The target is the phenylpropionate dioxygenase ferredoxin subunit from Bacteria, and the binder is a nanobody; residues in both are numbered sequentially along the chains shown here.

Target sequence: MTWIRACEIDAVDDGEATVLQRSPEPPVAVFNVGGEFFATDDTCTHDNYSLADGYIDDEVVECPLHMAKFCIRTGKVLSPPATRGLTSYPVKVEDGAVYVDV

Starting binder sequence: QVQLVESGGGLVQAGGSLRLSCGASGTISDLYYTGWYRQASGKQRELVASIRRSGRTRYADSVKGRFTISRDNAKNTVYLQMNSLKPEDTAVYYCKAIDYRSGDQYAYWGQGTQVTVSS

Modelled complex:
């Protein structure tokens, strides 16, 4: 288990997301939904688009290219054209910062 | 366990004002995130306003300039001052708070309070 500091809690507003860049590992999207933070793979499983740049409505993120939808809380696929879910990562908040377990 | 109790709802004429209060009980001593949400009949619940532990606030576009969220840290209470009320503000208003104790995230919701704005 490796907790990585992703962002300050005030850096990501409700209904927004940011990207935790990693190298050489793929990026992780960190979402704020109603004050709760969630983390998933940032790359849409249907296309190579950033989900942090997707359309966020409550606990749903929509990839902008082909409108595949994923549950932010679980990473599960919610609609075609995607058929494979996202990895969901544990998140904790300590000392005003969001950490992701990668 | 944290319980959230809303108060201050009621019937008011368009152009009027109401102040909603959200008090927390239980073991939480301060609120990291508190938000007011509303749900009109037949519609999805939507964010109205939020305030973070830092004091940073956000508002839905539909209420900017009319509603003000504030917090009394000593009382662990969050207020929503609603001015220049319109019929479209009619909804059940819910308080939500997030507790980050022990690193985990715990979301708590109040039971809701009805706000009715007559034309």
């Amino acid at each position: 288990m490796t907790w990585i500091r992703a962002c300050e809690i005030d850096a990501v507003d409700d209904g927004e997301a940011t990207v935790l860049q990693r190298s050489p590992e793929p990026p992780v999207a960190v979402f704020n939904v109603g004050g709760e933070f969630f983390a998933t793979d940032d790359t849409c499983t249907h296309d190579n688009y950033s989900l942090a740049d997707g359309y966020i409505d409550d606990e749903v993120v929509e990839c902008p290219l082909h409108m595949a939808k994923f549950c932010i809380r679980t990473g599960k696929v919610l609609s075609p054209p995607a058929t494979r879910g996202l990895t969901s990562y544990p998140v904790k908040v300590e000392d005003g910062a969001v950490y992701v377990d990668v | 366990q944290v319980q959230l109790v809303e108060s201050g709802g009621g019937l008011v004429q368009a152009g009027g004002s109401l102040r909603l209060s959200c008090g927390a009980s239980g073991t939480i001593s301060d609120l990291y995130y508190t938000g007011w949400y509303r749900q009109a009949s037949g519609k999805q619940r939507e964010l109205v306003a939020s305030i973070r532990r830092s004091g940073r606030t956000r508002y839905a576009d539909s209420v900017k300039g009319r509603f003000t969220i504030s917090r009394d840290n000593a009382k662990n209470t969050v207020y929503l001052q609603m001015n220049s009320l319109k019929p479209e503000d009619t909804a059940v208003y819910y308080c939500k708070a997030i507790d980050y104790r022990s690193g985990d995230q715990y979301a708590y919701w109040g039971q809701g309070t009805q706000v009715t704005v007559s034309s």

Every structure, contact and change in binding described below is computed by a model; none of it has been measured.

Would Ala107 to Arg, in CDR3 of the binder, be a gain or a loss for binding to the target?

Prediction: A gain, and a plain one. The mutation is carried forward, so Arg107 is part of the new baseline. Ala107 makes only slight contact with the target's Glu36. Arg107 lies against Glu36 and forms salt bridges with Glu36 and Glu59, although it also sits near the target's Arg73, which has the same charge. Elsewhere, the binder's Tyr100 now packs on Phe37, while Tyr37 loses its hydrogen bond to Asp14 and Arg58 loses its contacts with Asp13. The likely reason for the gain is that a positive side chain suits a spot with two glutamates.

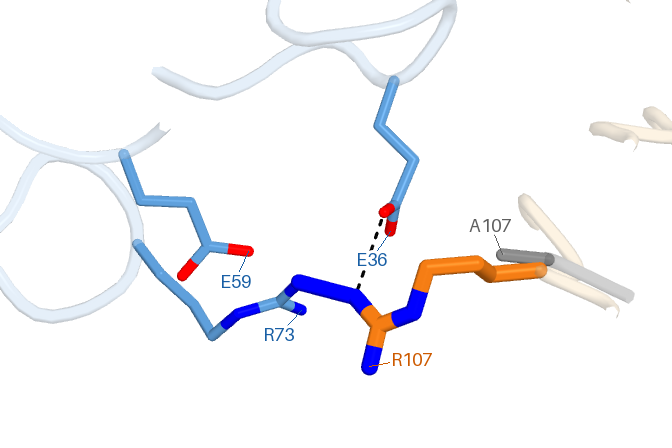
Ala107 to Arg in close-up, with the old side chain gray, the new one orange and the target's Glu36, Glu59 and Arg73 blue. Here and below, any dashes link polar atoms that lie close in one sampled model; the discussion ignores those that don't recur across predictions.

How would binding to the target shift if the binder took on Arg52 to Gln in CDR2 together with Tyr100 to Arg and Arg107 to Phe in CDR3?

Prediction: It would likely weaken, by a plain margin, so the baseline stays as it is. Arg52 gives up its salt bridges with Asp10 and Asp13, and Gln52 packs on Asp13 and Asp14 instead. Tyr100 leaves Phe37 and Val93, and Arg100 rests on Ile9. Phe107 still touches Glu36 but has no charge to pair with it. Tyr32 gains contacts with Ile9, Asn32 and Gly35, yet Tyr33 loses its hydrogen bond to Asp14. The loss of charge pairing may contribute, but the three mutations come together and none can be singled out.

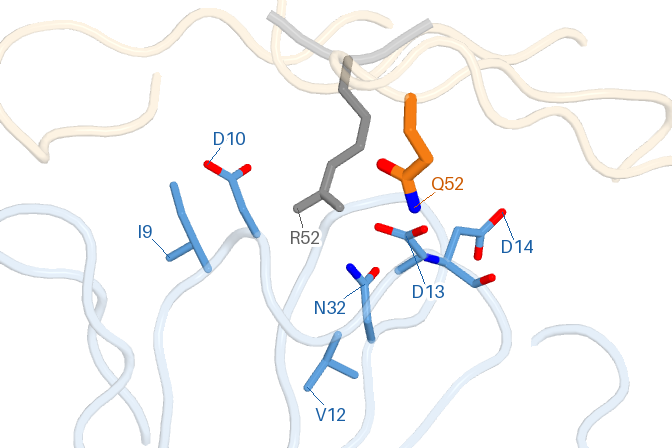
Arg52 to Gln in close-up, with the target's Ile9, Asp10, Val12, Asp13, Asp14 and Asn32.

Where does the Tyr33 to Ile variant, changed in CDR1, land relative to the baseline?

Prediction: Below it, by a large margin; the baseline keeps Tyr33. In the baseline, Tyr33 hydrogen-bonds to the target's Asp14 and packs on Asp14, Gly34 and Gly35. With Ile33 the model does not settle on a trustworthy placement, so there are no new contacts to read. A plausible reason is that isoleucine has neither the aromatic ring nor the hydroxyl of tyrosine, and cannot offer Asp14 a hydrogen bond from its side chain.

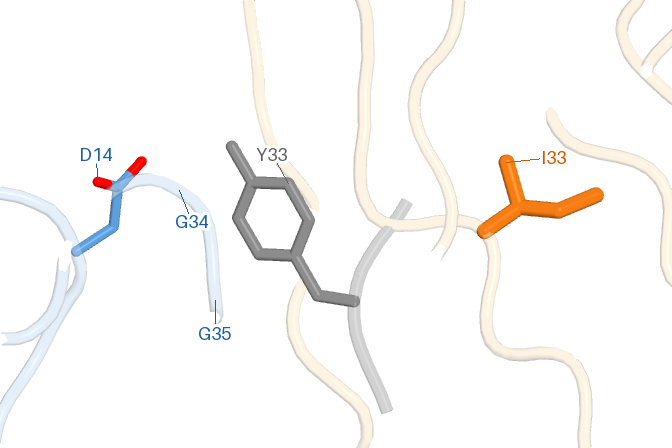
Tyr33 to Ile, laid onto the earlier design's pose, with the target's Asp14, Gly34 and Gly35.

Would Tyr33 to Leu be a gain or a loss for binding to the target?

Prediction: A loss, and a large one, leaving the baseline unchanged. The same contacts are at stake: the hydrogen bond to Asp14 and the packing on Asp14, Gly34 and Gly35. Leu33 gives no dependable modelled interface either. Leucine differs from isoleucine in shape but shares its greasy, non-aromatic character, so the missing ring and hydroxyl probably matter here too.

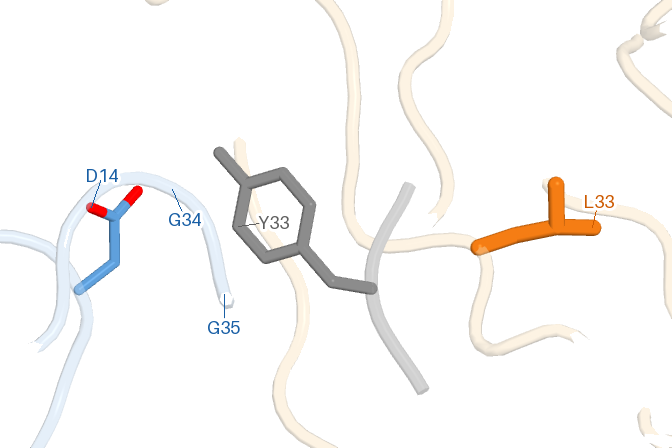
Tyr33 to Leu in close-up, with the target's Asp14, Gly34 and Gly35.

How would binding to the target shift if the binder took on Gln105 to Tyr, in CDR3?

Prediction: It would probably weaken greatly, and the baseline keeps Gln105. That glutamine packs on the target's Glu36, Phe37 and Val93, and its side chain hydrogen-bonds to the backbone of Phe37. Once tyrosine replaces it, the model is unsure how the two proteins meet. Tyrosine can also hydrogen-bond, so polarity alone is a weak explanation; its greater bulk may be harder to fit in this spot.

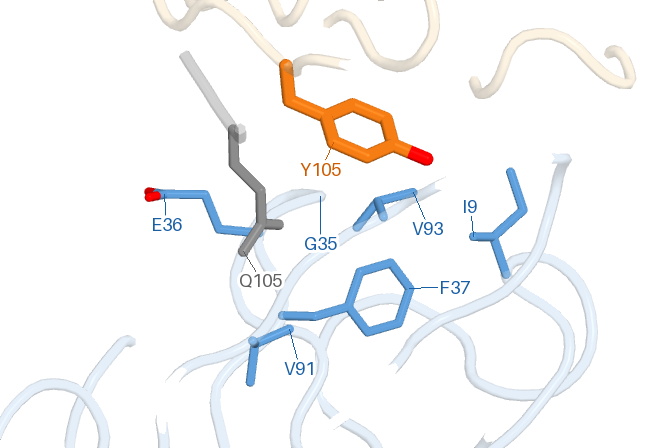
Gln105 to Tyr, laid onto the earlier design's pose, with the target's Ile9, Gly35, Glu36, Phe37, Val91 and Val93.

Where does the Arg58 to Tyr variant, changed in CDR2, land relative to the baseline?

Prediction: Far below it, so Arg58 stays. In the baseline its side chain hydrogen-bonds to the backbone of Asp14, in a stretch of the target that also holds Asp13 and Glu16. No reliable pose comes back for Tyr58. The likely problem is charge: tyrosine is normally neutral, and so gives up the positive charge that suits these acidic neighbors.

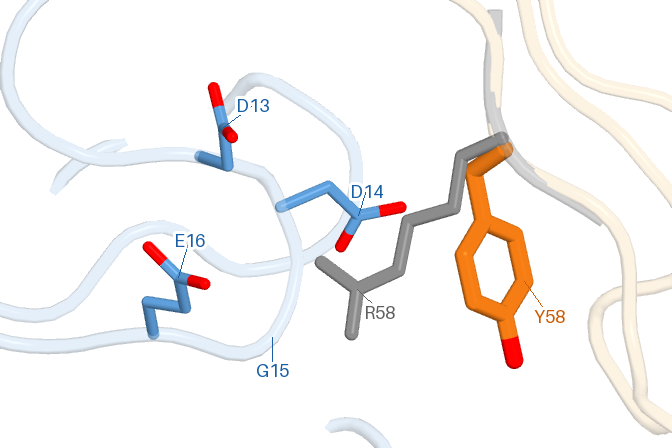
Arg58 to Tyr, laid onto the earlier design's pose, with the target's Asp13, Asp14, Gly15 and Glu16.

Would Tyr32 to Phe in CDR1, combined with Ile98 to Leu and Gln105 to Ala in CDR3, be a gain or a loss for binding to the target?

Prediction: A loss, again large; none of the three is kept. In the baseline, Tyr32 packs on Ile9, Ile98 packs on Gly35 and Glu36, and Gln105 contacts Glu36, Phe37 and Val93. The variant's interface is too uncertain to show what replaces these contacts. Alanine removes most of the glutamine side chain along with its hydrogen-bonding group, which may hurt, but the blame cannot be divided among the three mutations.

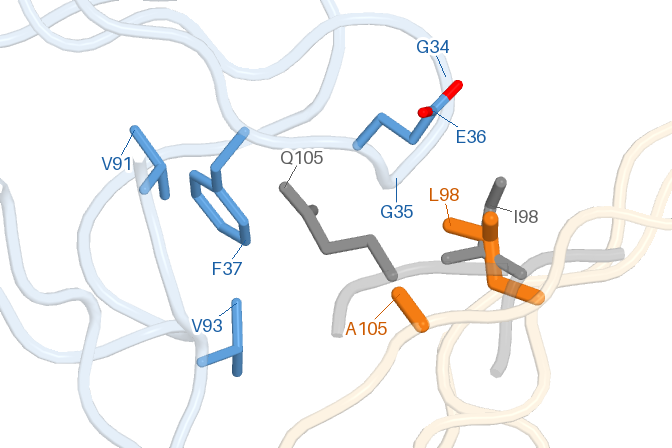
Gln105 to Ala and Ile98 to Leu, laid onto the earlier design's pose, with the target's Gly34, Gly35, Glu36, Phe37, Val91 and Val93.

How would binding to the target shift if the binder took on Tyr32 to His and Tyr33 to Phe in CDR1, plus Arg107 to Leu in CDR3?

Prediction: It would likely weaken by a large margin, and the baseline stands. Phe33 keeps an aromatic ring but lacks the hydroxyl needed for a hydrogen bond to Asp14. Leu107 has no charge to pair with Glu36 and Glu59, and His32 takes the place of a tyrosine that packs on Ile9. The model finds no firm arrangement for the variant. Lost polar and charged partners are a reasonable suspicion, though the trial does not separate the three.

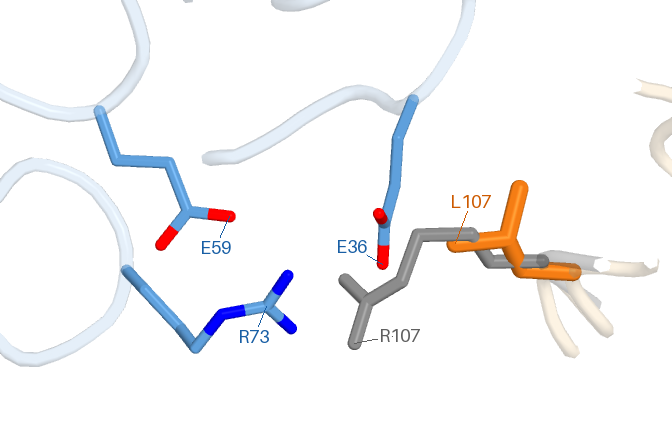
Arg107 to Leu in close-up, with the target's Glu36, Glu59 and Arg73.

Where does the variant with Ser54 to Asn in CDR2, and Ile98 to Val and Gln105 to Ala in CDR3, land relative to the baseline?

Prediction: Above it, by a plain margin, so all three mutations join the baseline. Asn54 packs on Asp10, where Ser54 has no steady contact. Val98 keeps the packing on Gly35 and Glu36, while Ala105 retains only a slight touch on Glu36. Tyr32 gains hydrogen bonds to Asn32 and to the backbone of Ile9, and packs on Gly35. Arg52, meanwhile, loses its contacts with Ile9 and Asp10. Tyr32's new contacts may help, but they also appear in the losing trial with Gln52, so they don't guarantee a gain. Which of the three mutations matters most stays open.

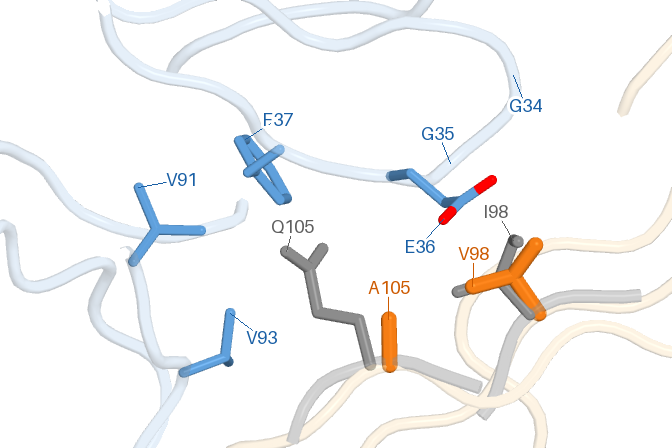
Ile98 to Val and Gln105 to Ala in close-up, with the target's Gly34, Gly35, Glu36, Phe37, Val91 and Val93.

Would Asn54 to Met and Arg58 to Tyr in CDR2, with Arg107 to Asn in CDR3, be a gain or a loss for binding to the target?

Prediction: A loss, and a large one; the baseline is unchanged. Here Asn54 packs on Asp10, Arg58 packs on and forms a salt bridge with Asp14, and Arg107 forms one with Glu36. The variant's pose cannot be trusted. Two positive charges facing acidic residues disappear, which probably hurts. Arg58 to Tyr also fares badly alone against an earlier baseline, but the shares of the other two are unknown.

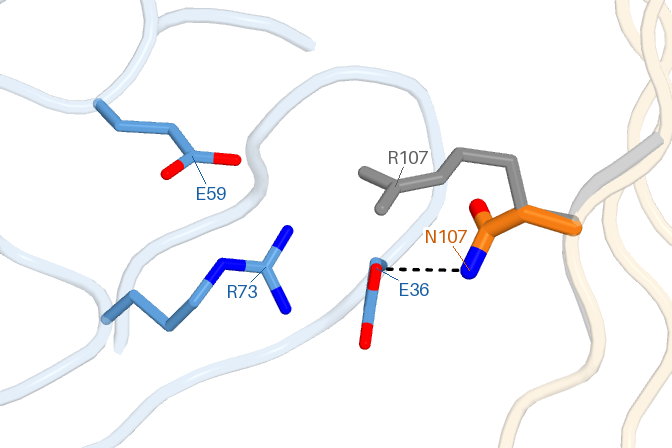
Arg107 to Asn in close-up, with the target's Glu36, Glu59 and Arg73.

How would binding to the target shift if the binder took on Tyr100 to Trp, in CDR3?

Prediction: It would probably weaken greatly, so Tyr100 remains. Its side chain hydrogen-bonds to the backbone of Gly35 and Phe37, and it packs on Phe37 and Val93. Trp100 leaves the model without a settled interface. Tryptophan is aromatic too, so a ring by itself seems not to be enough; its larger size may be the difficulty.

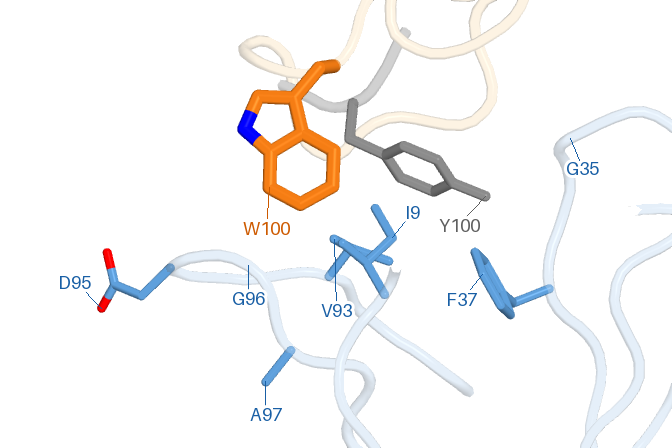
Tyr100 to Trp, laid onto the earlier design's pose, with the target's Ile9, Gly35, Phe37, Val93, Asp95, Gly96 and Ala97.

Where does the Tyr33 to Ser variant land relative to the baseline?

Prediction: Far below it, and the baseline keeps its tyrosine. Serine does carry a hydroxyl, so it could in principle hydrogen-bond, but it is small and has no ring to cover Asp14, Gly34 and Gly35 as Tyr33 does. The modelled pose is again unreliable. The likely lesson is that a hydroxyl without the ring falls short.

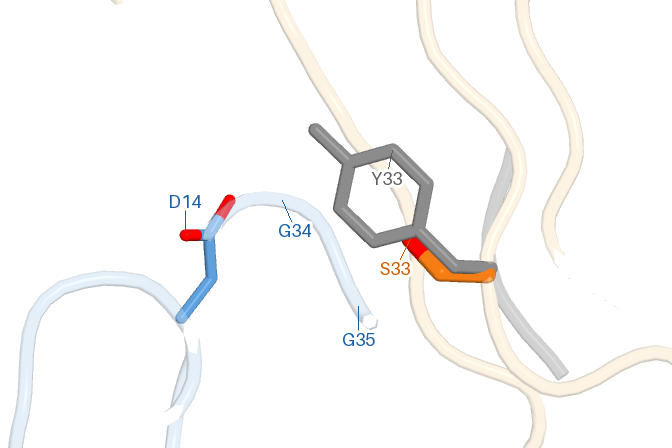
Tyr33 to Ser in close-up, with the target's Asp14, Gly34 and Gly35.

Would Tyr33 to Leu in CDR1, joined by Lys96 to Ser and Arg107 to Lys in CDR3, be a gain or a loss for binding to the target?

Prediction: A loss, large once more, with nothing carried forward. Tyr33 has its usual contacts with Asp14, Gly34 and Gly35, the side chain of Lys96 hydrogen-bonds to the backbone of Gly34, and Arg107 pairs with Glu36. The variant has no dependable pose. Lys107 would keep the positive charge, so it is not an obvious culprit. Leu33 alone is a large loss against an earlier baseline and may account for much of this one, but the effect of Ser96 cannot be isolated.

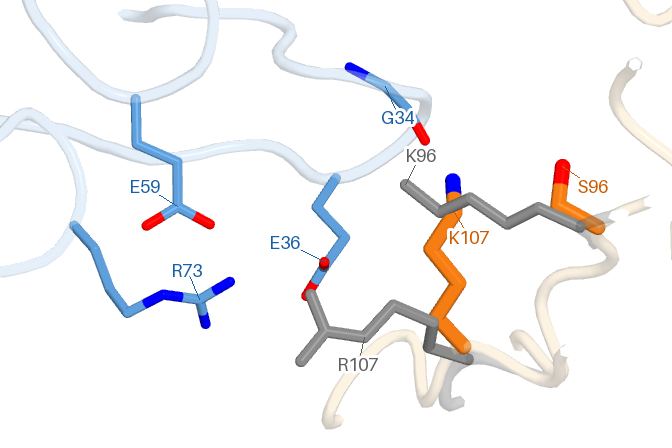
Arg107 to Lys and Lys96 to Ser, laid onto the earlier design's pose, with the target's Gly34, Glu36, Glu59 and Arg73.

How would binding to the target shift if the binder took on Tyr100 to His?

Prediction: It would likely weaken by a large margin; the baseline holds. The contacts at risk are the hydrogen bonds to the backbone of Gly35 and Phe37 and the packing on Phe37 and Val93. What His100 does instead is unclear, since its placement is not modelled with confidence. Histidine has a smaller, more polar ring, which probably suits the greasy surface of Phe37 and Val93 less well.

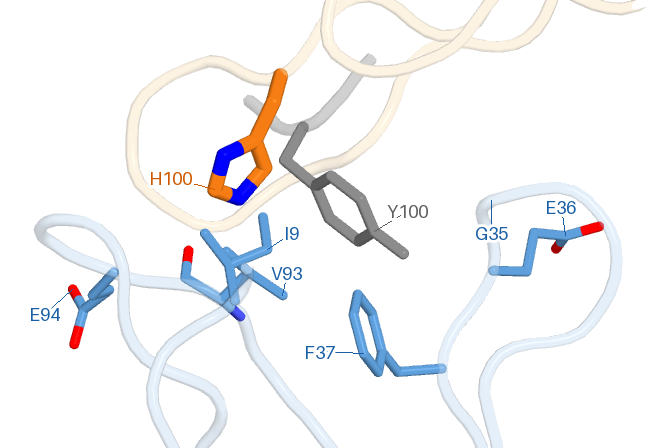
Tyr100 to His, laid onto the earlier design's pose, with the target's Ile9, Gly35, Glu36, Phe37, Val93 and Glu94.

Where does the Arg52 to Asn variant, changed in CDR2, land relative to the baseline?

Prediction: Above it, by a plain margin, and Asn52 enters the baseline. By this stage Arg52 has no steady contact with the target, so little is given up. Asn52 hydrogen-bonds to Asp13, and the neighboring Arg53 picks up a salt bridge with Asp10. Removing one of two adjacent positive charges may make it easier for Arg53 to settle there.

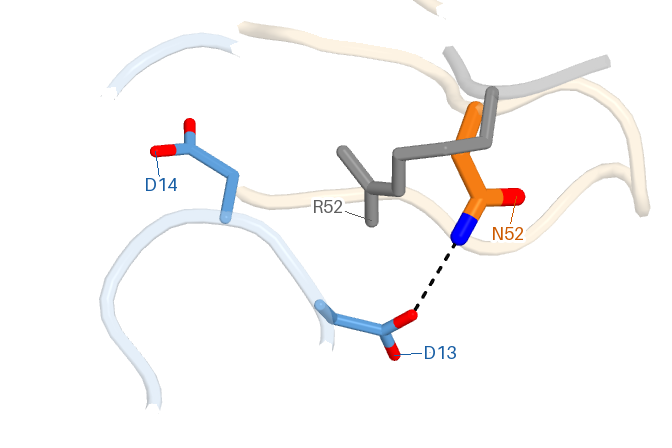
Arg52 to Asn in close-up, with the target's Asp13 and Asp14.

Would Tyr33 to His be a gain or a loss for binding to the target?

Prediction: A loss, plain rather than large, so Tyr33 stays in the baseline. His33 still packs on Asp14, Gly34 and Gly35, but the hydrogen bond to Asp14 is gone. Val98 also stops packing on Glu36. Keeping a ring probably preserves part of the fit, while the missing hydrogen bond offers a simple reason for the shortfall.

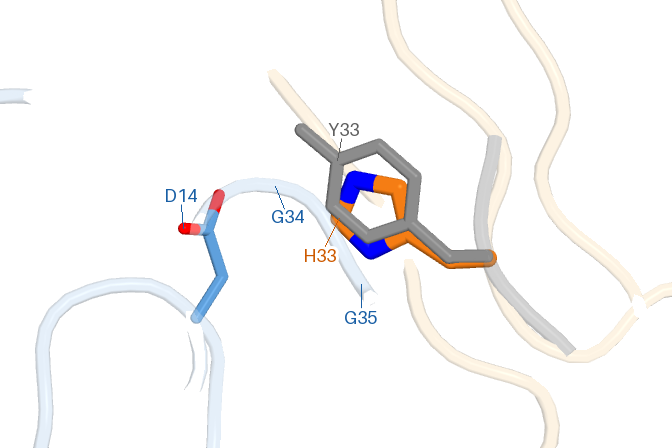
Tyr33 to His in close-up, with the target's Asp14, Gly34 and Gly35.

How would binding to the target shift if the binder took on Tyr32 to Phe in CDR1, Arg58 to Tyr in CDR2 and Tyr100 to Trp in CDR3?

Prediction: It would probably weaken greatly, and the baseline is kept. Tyr32 now hydrogen-bonds to Asn32 and the backbone of Ile9, Arg58 pairs with Asp14, and Tyr100 contacts Ile9, Gly35, Phe37 and Val93. No convincing interface emerges for the variant. Tyr58 and Trp100 each bring a large loss alone against earlier baselines, so either could be responsible; the part played by Phe32 is not isolated.

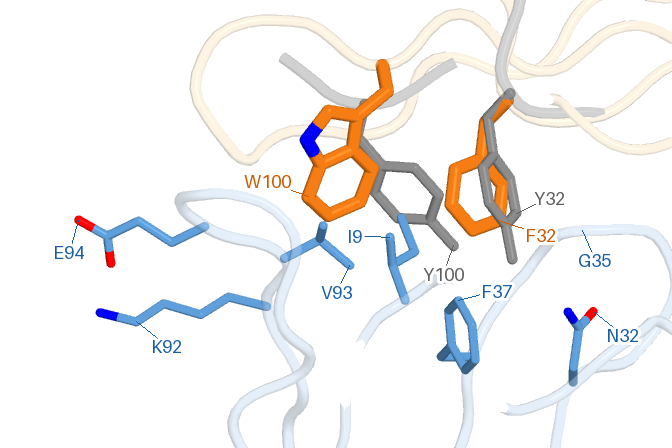
Tyr32 to Phe and Tyr100 to Trp, laid onto the earlier design's pose, with the target's Ile9, Asn32, Gly35, Phe37, Lys92, Val93 and Glu94.

The overall best is the baseline that gained Asn52. It differs from the start by Arg52 to Asn, Ser54 to Asn, Ile98 to Val, Gln105 to Ala and Ala107 to Arg, and it is predicted to bind far better than the start.

Best binder sequence: QVQLVESGGGLVQAGGSLRLSCGASGTISDLYYTGWYRQASGKQRELVASINRNGRTRYADSVKGRFTISRDNAKNTVYLQMNSLKPEDTAVYYCKAVDYRSGDAYRYWGQGTQVTVSS

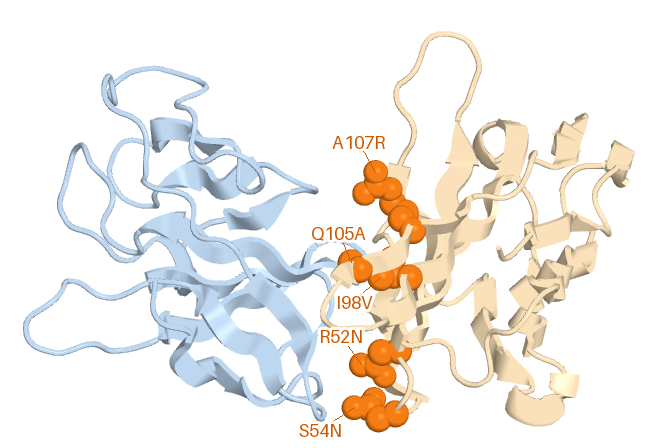
The whole complex, with the target pale blue, the binder pale orange and the side chains that differ from the start shown as orange spheres.

What, then, does this target want from a binder? The predictions favor tyrosine at 33 and 100. At 33, a ring and a hydroxyl together suit Asp14 and the two glycines beside it: Ile, Leu and Ser each bring a large loss, and His a plain one. At 100, tyrosine suits Gly35, Phe37 and Val93, while Trp and His both fail badly.

Around the acidic patch, positive charge is favored where it finds a partner: Arg58 with Asp14, Arg56 with Asp13, Arg53 with Asp10 and Arg107 with Glu36. More charge is not always better, since Asn52 is preferred to an arginine that has lost its contacts. Tyrosine at 58 is best avoided, as it is at 105.

Other advice is less certain. Tyr32 and Lys96 make useful-looking contacts, but their replacements are tried only in combinations. So are Asn54, Val98 and Ala105, which arrive together in a gain, although Ala105 also appears in a large loss. The replacements for Arg107 likewise all fail in company, so keeping arginine there is the cautious choice.